# Designing a minibinder against an Immunity protein 72 domain-containing protein

The target was an Immunity protein 72 domain-containing protein from Betaproteobacteria.

Target sequence: MQKLFIPSLGTELKLAQDWYFMLHDEHRNATLVELLTAEGLLGPRKLANEEDAGEPWAEYCFDARLPAGATLKLDRIYIRKNQGDFDSVTFHLKGAKVPSRTEVRKGVAIGAGGREEFSYERKIPSRGVRFWVRLDDANNIHFE

Starting binder sequence: QLFGLPPGNHWNLLAMARILRQVFNEHPERAHAIAEALAEEQGEDEEAREERERDPDAIIVEALARLYPELYQ

The two are predicted to dock like this:
């Protein structure tokens, strides 16, 4: 019987070499997209699957790089019953944060003079960097 | 130790996923029990809830260690 080895969540991995992976343009990856854009480590946006060009379900991604010496903390692993869904690993990038920002939002008020639009500001706090990758990309990590 | 990093500088997550998927295909009730246990715990975030709504049979490794420690040999 083959021995099953399951990584403990919270395990920290230090990259022994540059790690190249596909980063999906998806809301859970937004902090890493922001960070890597600022660092110049994110390639241009492209189709995740070229067969989906022009389709309403098309997904997009980036070629991404994290340099040797970066430390990842294992947050989650999802294993899917349906093999058409990708298995995935979620990491925190240790020691990284995206800065706070102010978001302008629009609202509508109805008063005696009819419909009026207005703008207001919402502060979004500084956040840690969290992202997910496909299991096969995580499998290719070289760590110390 | 069976958990954490393997004894080398690499891991085989694809083999892990294959074995876990096979075990849970033989016992589909365990995937549902994991989803129910996570729904009872405080601190479940929006991401975990979205994933269980999308795929209620998905295996979340965190809950697996807690509910089925015999698989961590």
């Amino acid at each position: 019987m083959q021995k099953l080895f399951i990584p403990s969540l919270g395990t920290e991995l230090k990259l022994a070499q540059d790690w190249y992976f596909m980063l999906h343009d998806e809301h859970r990856n937004a902090t890493l997209v922001e960070l890597l854009t600022a660092e110049g480590l994110l390639g241009p946006r492209k189709l995740a699957n070229e067969e989906d060009a022009g389709e309403p379900w098309a997904e997009y991604c980036f070629d991404a790089r994290l340099p040797a010496g970066a430390t990842l903390k294992l947050d989650r692993i999802y294993i899917r019953k349906n093999q058409g869904d990708f298995d995935s690993v979620t990491f925190h990038l240790k020691g990284a944060k995206v800065p706070s920002r102010t978001e302008v939002r629009k609202g509508v008020a109805i008063g005696a003079g009819g419909r009026e639009e207005f703008s207001y500001e919402r502060k979004i706090p500084s956040r840690g960097v969290r992202f997910w990758v496909r299991l096969d990309d995580a499998n290719n990590i070289h760590f110390e | 130790q069976l958990f954490g990093l393997p004894p080398g500088n690499h891991w085989n997550l694809l083999a892990m996923a294959r074995i876990l998927r096979q075990v849970f295909n033989e016992h589909p009730e365990r995937a549902h029990a994991i989803a129910e246990a996570l729904a009872e715990e405080q601190g479940e975030d929006e991401e975990a809830r979205e994933e269980r709504e999308r795929d209620p049979d998905a295996i979340i490794v965190e809950a697996l260690a807690r509910l089925y420690p015999e698989l961590y040999q």

Every structure described here, and every gain, loss or lack of effect, was estimated by computation rather than measured.

## The first helix and the flanking loops

Step 1 applied N12Q+E62D to the starting binder, which served as the baseline. The binder's N12 had grazed target N139, and its E62 had rested against target L9. Predicted binding was greatly reduced, and the variant could not be placed reliably on the target. Such modest contacts did not explain so large a loss from two conservative swaps.

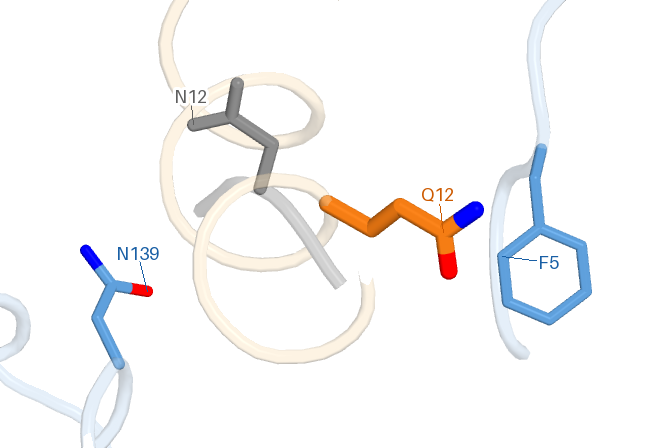
N12Q near target F5 and N139, with the old side chain in gray, the new one in orange and target residues in blue. The close-ups each come from a single predicted structure, whose polar contacts are dashed; a bond that most other predictions lack is treated as absent in the text.

Step 2 was L5K+L13H. The binder's L5 had packed against target T11, L13 and F143. Its own L13, in the first helix, had lain against target P7, L135, A138 and N139, with a backbone hydrogen bond to N139. The variant ranked far worse and had no dependable binding mode. Both swaps brought polar groups to a largely nonpolar surface, which may have been costly.

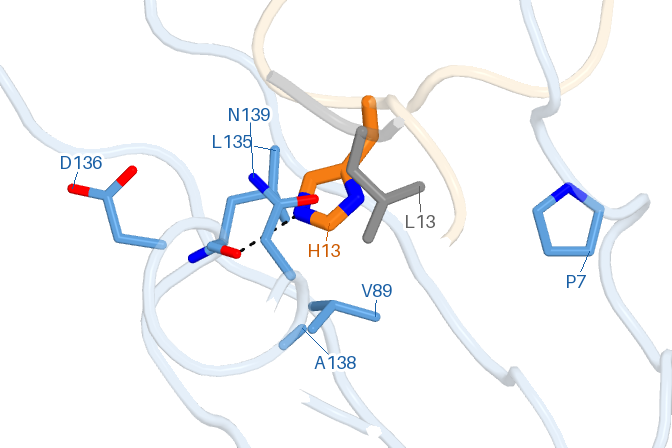
L13H among target P7, L135, A138 and N139.

In step 3, I19L+A58L altered a first-helix residue touching target L4 and a loop residue touching target R80. Predicted binding was essentially unchanged, so the baseline stayed. The new L19 kept its contact and L58 additionally reached target Y78, while binder R21 lost touch with target Q83. Both sites apparently had room for leucine.

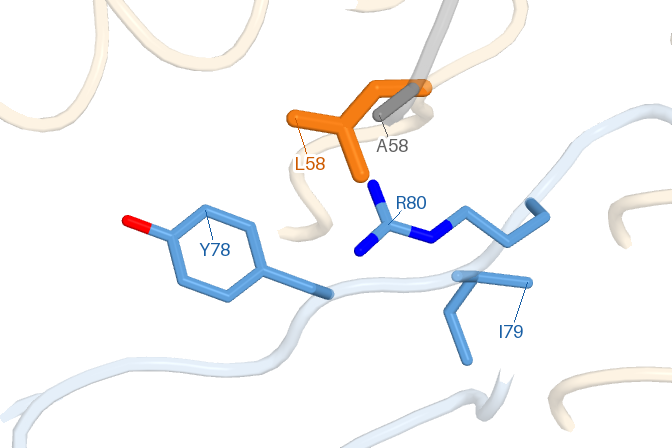
A58L beside target Y78, I79 and R80.

Step 4, L14W+D45W, replaced a leucine lying against target L135, D136 and N139 and an aspartate that formed a salt bridge with target R76. The result was a much poorer predicted binder with no trustworthy placement. Tryptophan may have been too bulky at either site.

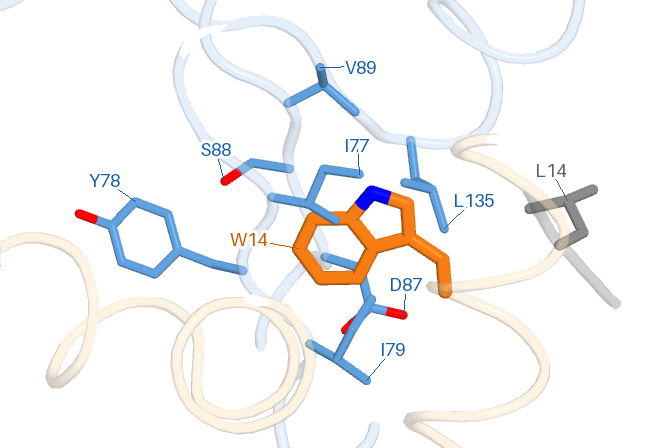
L14W near target I77, I79, V89 and L135, with the variant superimposed on the earlier design's pose.

Step 5 introduced E51P+Q73P. The binder's E51, in the third helix, had formed salt bridges with target R28 and R80 and packed against target Y78; its terminal Q73 had only brushed target K3. The predicted effect was neutral. Neither proline held a steady contact, and binder E47 lost its salt bridge to target R130, although binder L2 gained contact with target I6. These charge pairs therefore seemed dispensable, perhaps because water competes well for exposed charges.

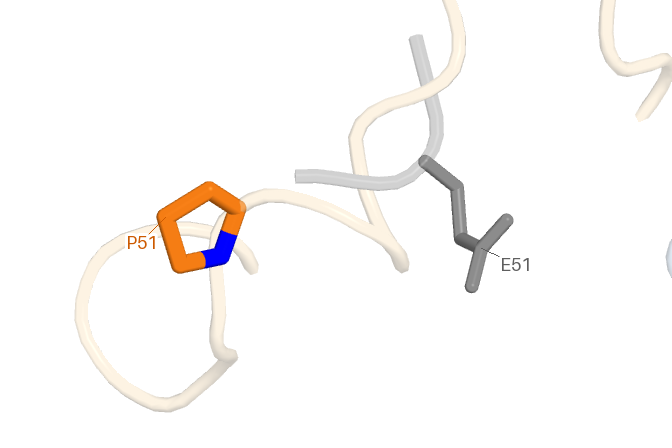
E51P with the old binder superimposed on the new pose, and no target residue near enough to be drawn.

Step 6, L13M+A17K, changed the binder leucine seated against target P7, L135, A138 and N139, along with an alanine touching target I79. Predicted binding fell sharply, leaving no credible model of the complex. Methionine may have fitted less snugly than branched leucine, or lysine may have put a charge against nonpolar side chains.

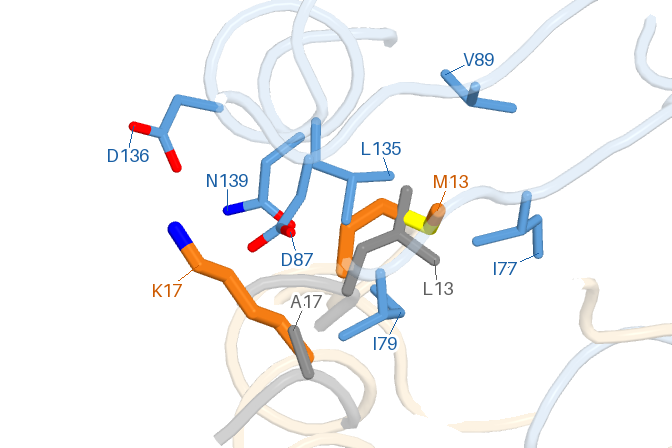
L13M+A17K near target I77, I79, L135 and N139.

Step 7 paired R18W+E51N. The binder's R18 had made no lasting target contact, whereas its E51 had engaged target R28, Y78 and R80. This design ranked far below the baseline, and its position on the target was uncertain. Since step 5 had removed the same salt bridges harmlessly, their loss was an unlikely explanation. Suspicion fell on the tryptophan, though it was not tested alone.

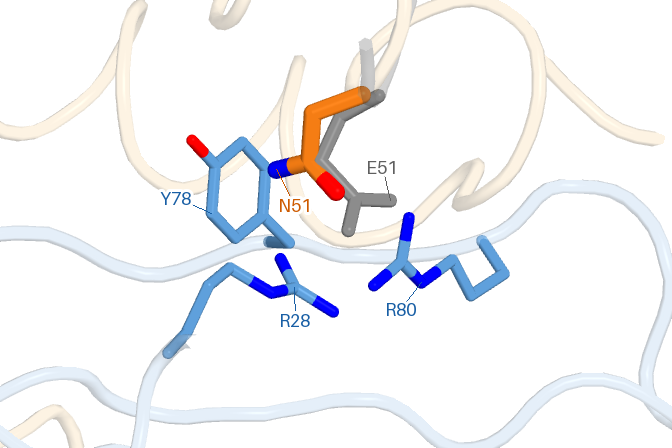
E51N near target R28, Y78 and R80, with the variant overlaid on the earlier design's pose.

In step 8, R18Y+R21A changed the same noncontacting arginine and another on the first helix. The binder's R21 had hydrogen-bonded to the backbone of target R80, packed against target Q83 and formed a salt bridge with target D87. The predicted effect was strongly negative, and no reliable complex emerged. Alanine could supply neither polar interaction, but an aromatic residue at binder position 18 was also common to this loss and the previous one.

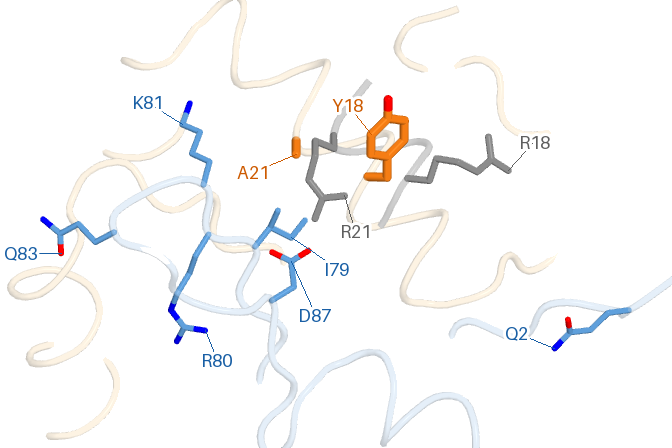
R21A+R18Y near target R80, K81, Q83 and D87.

Step 9 was N12K+Y72W. The binder's N12 had lightly touched target N139, and its Y72, in the fourth helix, had packed against target I6. Predicted binding was much reduced, with no convincing placement. The contacts offered little explanation. Asparagine often stabilizes the start of a helix, so N12 may have had a structural role, which would also fit step 1.

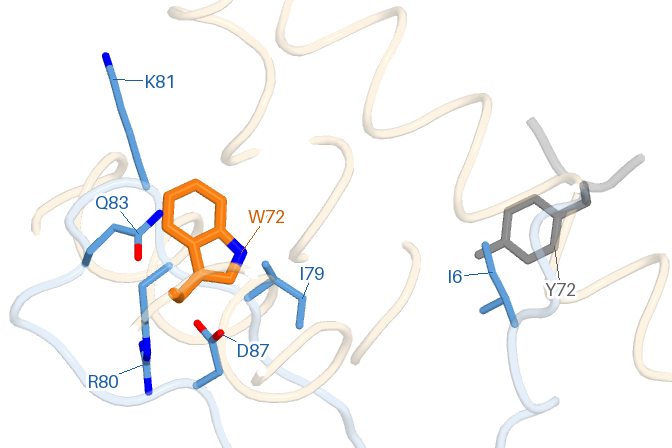
Y72W with target I6, I79, R80 and K81, the variant being overlaid on the earlier design's pose.

Step 10, H10Y+L13F, replaced a loop histidine that skimmed target F143 and the leucine against target P7, L135, A138 and N139. The variant was a far poorer predicted binder and could not be positioned with confidence. Together with steps 2 and 6, this suggested that binder position 13 needed leucine's shape as well as its hydrophobicity, although a second swap had accompanied each test.

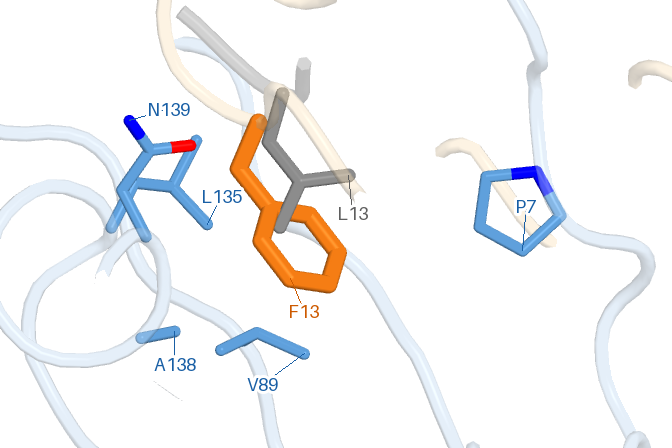
L13F among target P7, V89, L135, A138 and N139.

## Along the target's I77–K81 segment

Step 11 made I59V+V61E. The binder's I59 and V61 had packed against target I79 and I77, respectively, each also pairing with its partner through backbone hydrogen bonding. The design ranked about level with the baseline and was not carried forward. Neither new residue kept a steady contact, and salt bridges to target R28, R76 and R130 disappeared, while binder L2 gained target I6. The contacts did not explain why so much could be lost at so little cost.

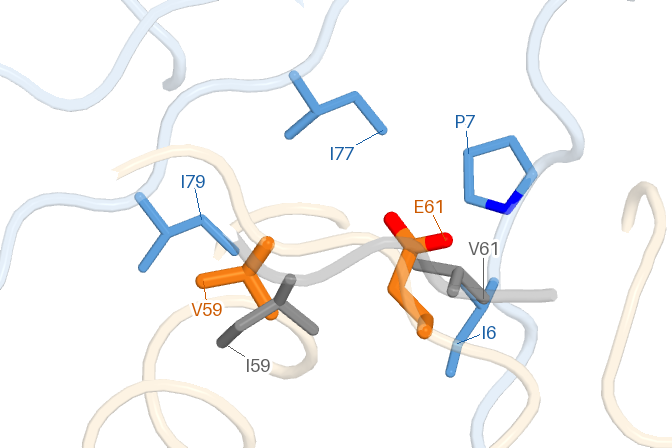
V61E+I59V near target I6, P7, I77 and I79, with the old binder overlaid on the new pose.

Step 12 combined F24Y+I60T. The binder's F24, in the first helix, had lacked a consistent target contact, and its loop residue I60 had packed against target Y78. Predicted binding was greatly improved, and this design became the baseline.

The new Y24 packed against target R80 and K81, while T60 still touched target Y78. Elsewhere, binder L14 gained a backbone hydrogen bond to target N139, binder E50 reached target H27 and binder A58 reached target Y78, although binder A17 lost its packing on target I79. Tyrosine can lie along the hydrocarbon stems of arginine and lysine while offering a hydroxyl to their polar surroundings, and threonine keeps isoleucine's branching with less nonpolar surface. Either swap, or both, could have produced the gain.

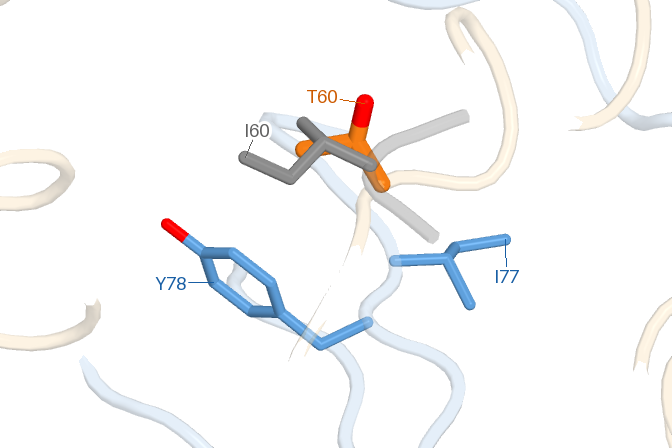
I60T beside target I77 and Y78.

Step 13 tested A17M+E50A on the new baseline. The binder's A17 had only grazed target I79, D87 and L135, and its E50 had packed against and hydrogen-bonded to target H27. Predicted binding hardly moved. The longer M17 packed against target I77, I79, D87 and L135, and A50 touched target R28, but binder L14 lost its hydrogen bond to target N139. Better filling at one site may have been offset by losses at others.

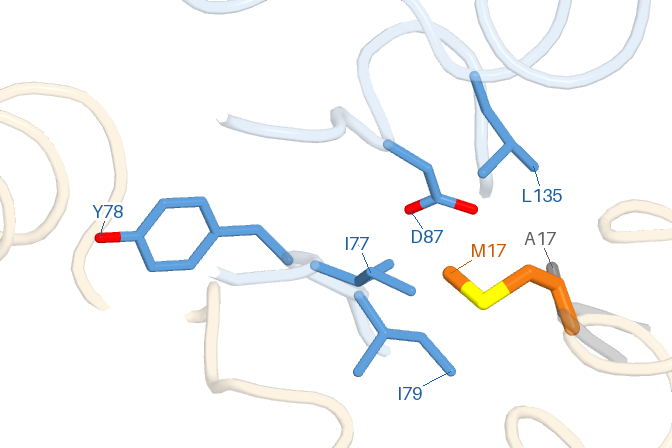
A17M among target I77, I79, D87 and L135.

## The third helix and the binder's N-terminal region

In step 14, F3L+E47Y replaced a phenylalanine lying against target I6 and S8 and a glutamate lying against target R130. The predicted effect was negligible, and the baseline was retained. The new Y47 packed against target R28, T90 and R130 and hydrogen-bonded to the R28 backbone. Binder L3 held no steady contact, however, and binder G4 lost its backbone pairing with target I6; the salt bridge from binder D45 to target R76 also went. Gains and losses plausibly canceled.

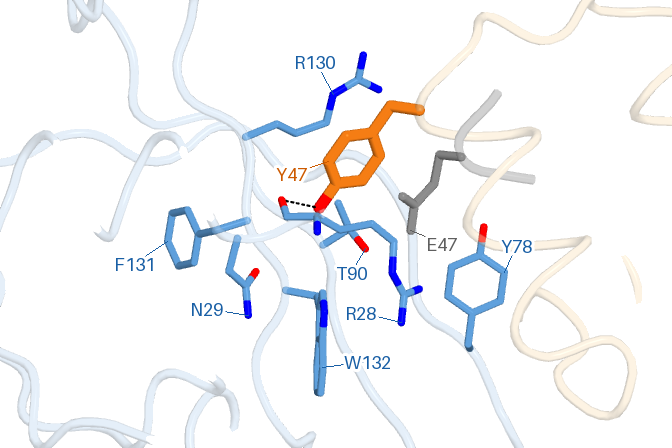
E47Y near target R28, T90, R130 and W132.

Step 15 was E51Y+R54Y. The binder's E51 had paired with target R28 and R80 and touched target Y78, while its R54 had sat near the same two arginines, like charge against like. The variant ranked much worse. Both tyrosines packed against target R28, and Y51 also touched target Y78 and W132. Lost salt bridges alone fitted poorly with step 5, so two bulky rings may simply have suited this charged patch badly.

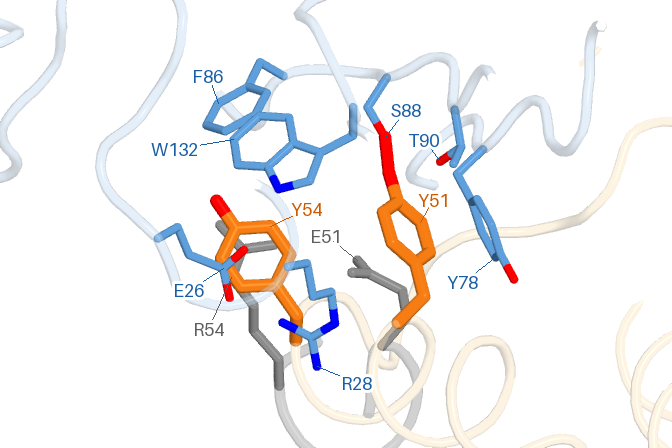
E51Y+R54Y near target R28, Y78 and W132.

Step 16, L13D+D55T, changed the leucine against target P7, L135, A138 and N139 and a loop aspartate that had paired with target R80 while lying near the like-charged target D85. Predicted binding was severely reduced. The new D13 made no stable contact, T55 scarcely reached target R80, and binder W11 lost its packing on target P7. A short, charged side chain probably could not replace leucine on this nonpolar patch, and its neighbors seemed to loosen with it.

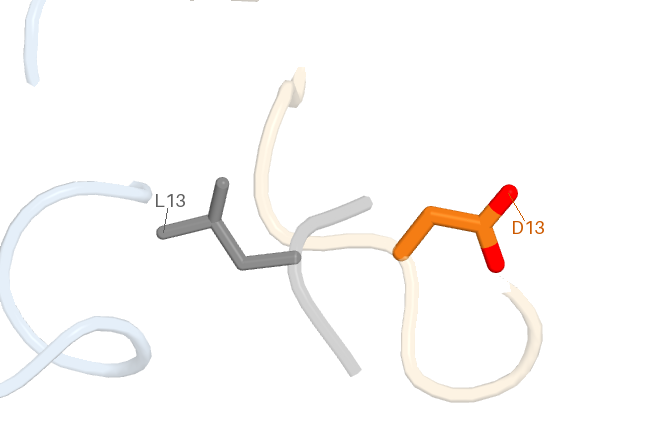
L13D with the old binder overlaid on the new pose, and no target residue within drawing range.

Step 17 applied H10F+D45W. The binder's H10 had brushed target I141 and F143, and its D45 had formed salt bridges with target R76 and R130. This was a much poorer predicted binder whose placement was unreliable. Steps 11 and 14 had tolerated losing the bridge to R76, so added bulk may have mattered more. Both an aromatic swap at binder position 10 and D45W had appeared in earlier losses, leaving the cause unresolved.

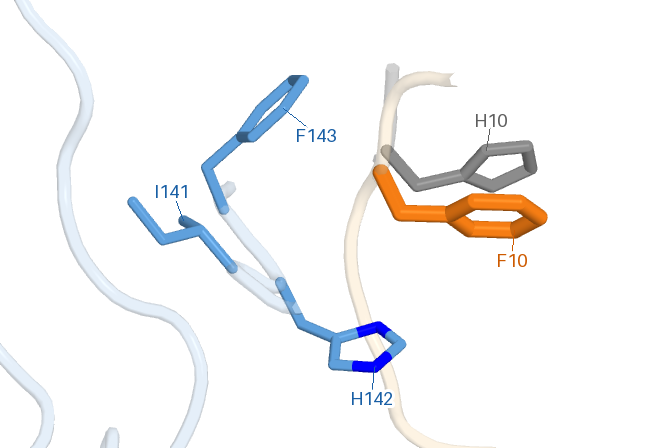
H10F beside target I141, H142 and F143.

## The N-terminal loop and the neighboring helices

Step 18 made L5P+P69A. The binder's L5 had packed against target T11, L13 and F143, whereas its P69, in the fourth helix, had made no persistent contact. Predicted binding was improved, and both swaps entered the baseline.

The new P5 only grazed target F5 and S8, and A69 stayed out of contact. However, binder G4 gained backbone pairing with target S8, and binder P6 moved from target F5 onto target T11 and F143, taking over part of the leucine's role. Proline may have stiffened the loop in a useful shape, as the lysine of step 2 could not. Alanine may also have steadied the fourth helix, and the two effects were not separated.

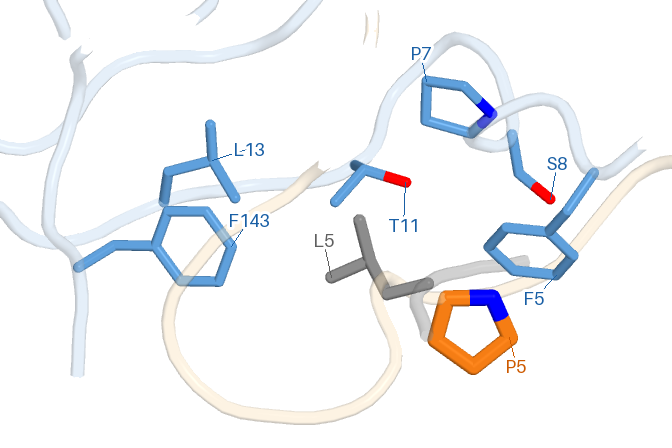
L5P near target F5, S8, T11 and F143.

Step 19 was L20Q+A58M. The binder's L20 had packed against target L4 and I79, and its A58 against target Y78 and R80. The predicted effect was large and negative. The new M58 kept both contacts, but Q20 only skimmed target L4, I6 and I79. Because position 58 had accepted leucine in step 3, the polar glutamine among nonpolar side chains was the likelier cause.

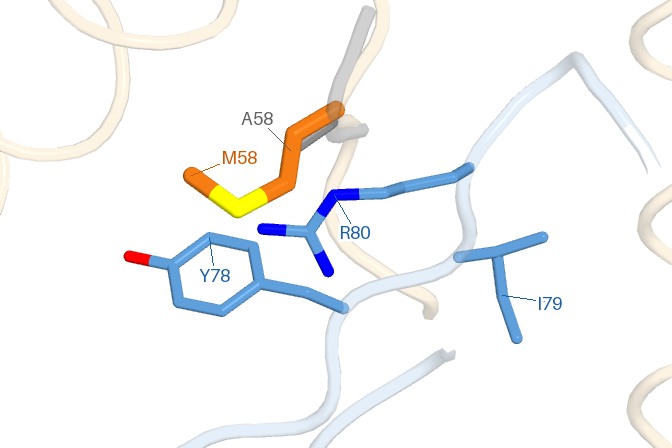
A58M beside target Y78, I79 and R80.

## What the target wanted from a binder

The best design came from step 18 and carried L5P+F24Y+I60T+P69A. It ranked far better than the starting binder, and its interface was modeled with confidence.

Final binder sequence: QLFGPPPGNHWNLLAMARILRQVYNEHPERAHAIAEALAEEQGEDEEAREERERDPDAITVEALARLYAELYQ

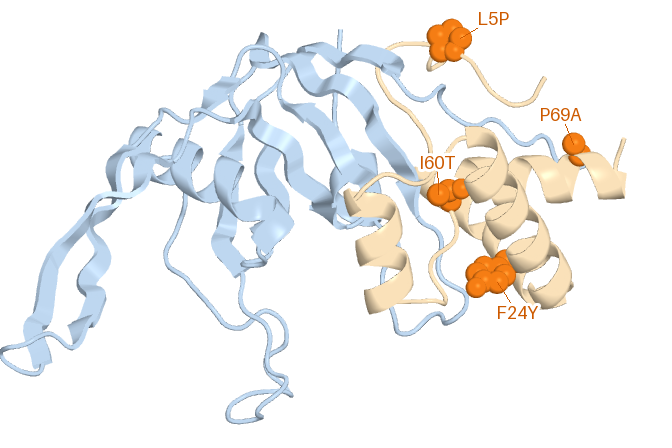
The whole final complex, with the target in pale blue, the binder in pale orange and the side chains that differ from the start as orange spheres.

The predictions favored a closely fitted nonpolar center. Binder L13 covered target P7, L135, A138 and N139, and every design that replaced it ranked far worse. Beside it, binder W11, which was never varied, lay against target P7, L13, F91, N139 and F143. Aliphatic side chains at binder positions 14, 16, 19 and 20 extended the packing across target L135, L4, I6, I77 and I79.

Around that center, the favored design used backbone pairing, from binder L2 and G4 to target I6 and S8, and from binder I59 and V61 to target I79 and I77, although the latter pairings proved dispensable in one step. The gains came with tyrosine at binder position 24, against target R80 and K81, together with threonine at 60, and with proline at 5 together with alanine at 69. Binder R21 supplied a positive charge for target D87. Acidic binder residues faced target R28, R76, R80 and R130, but several of those salt bridges could be lost without a predicted penalty.

Since all swaps came in pairs, the warnings remained inferences. The predictions disfavored polar residues at binder positions 13 and 20, replacing N12 or R21, aromatic swaps at 10 and 18, tryptophan at 14 or 45, and paired tyrosines at 51 and 54. Extra contacts from larger side chains at 17, 47 and 58 brought no net predicted gain.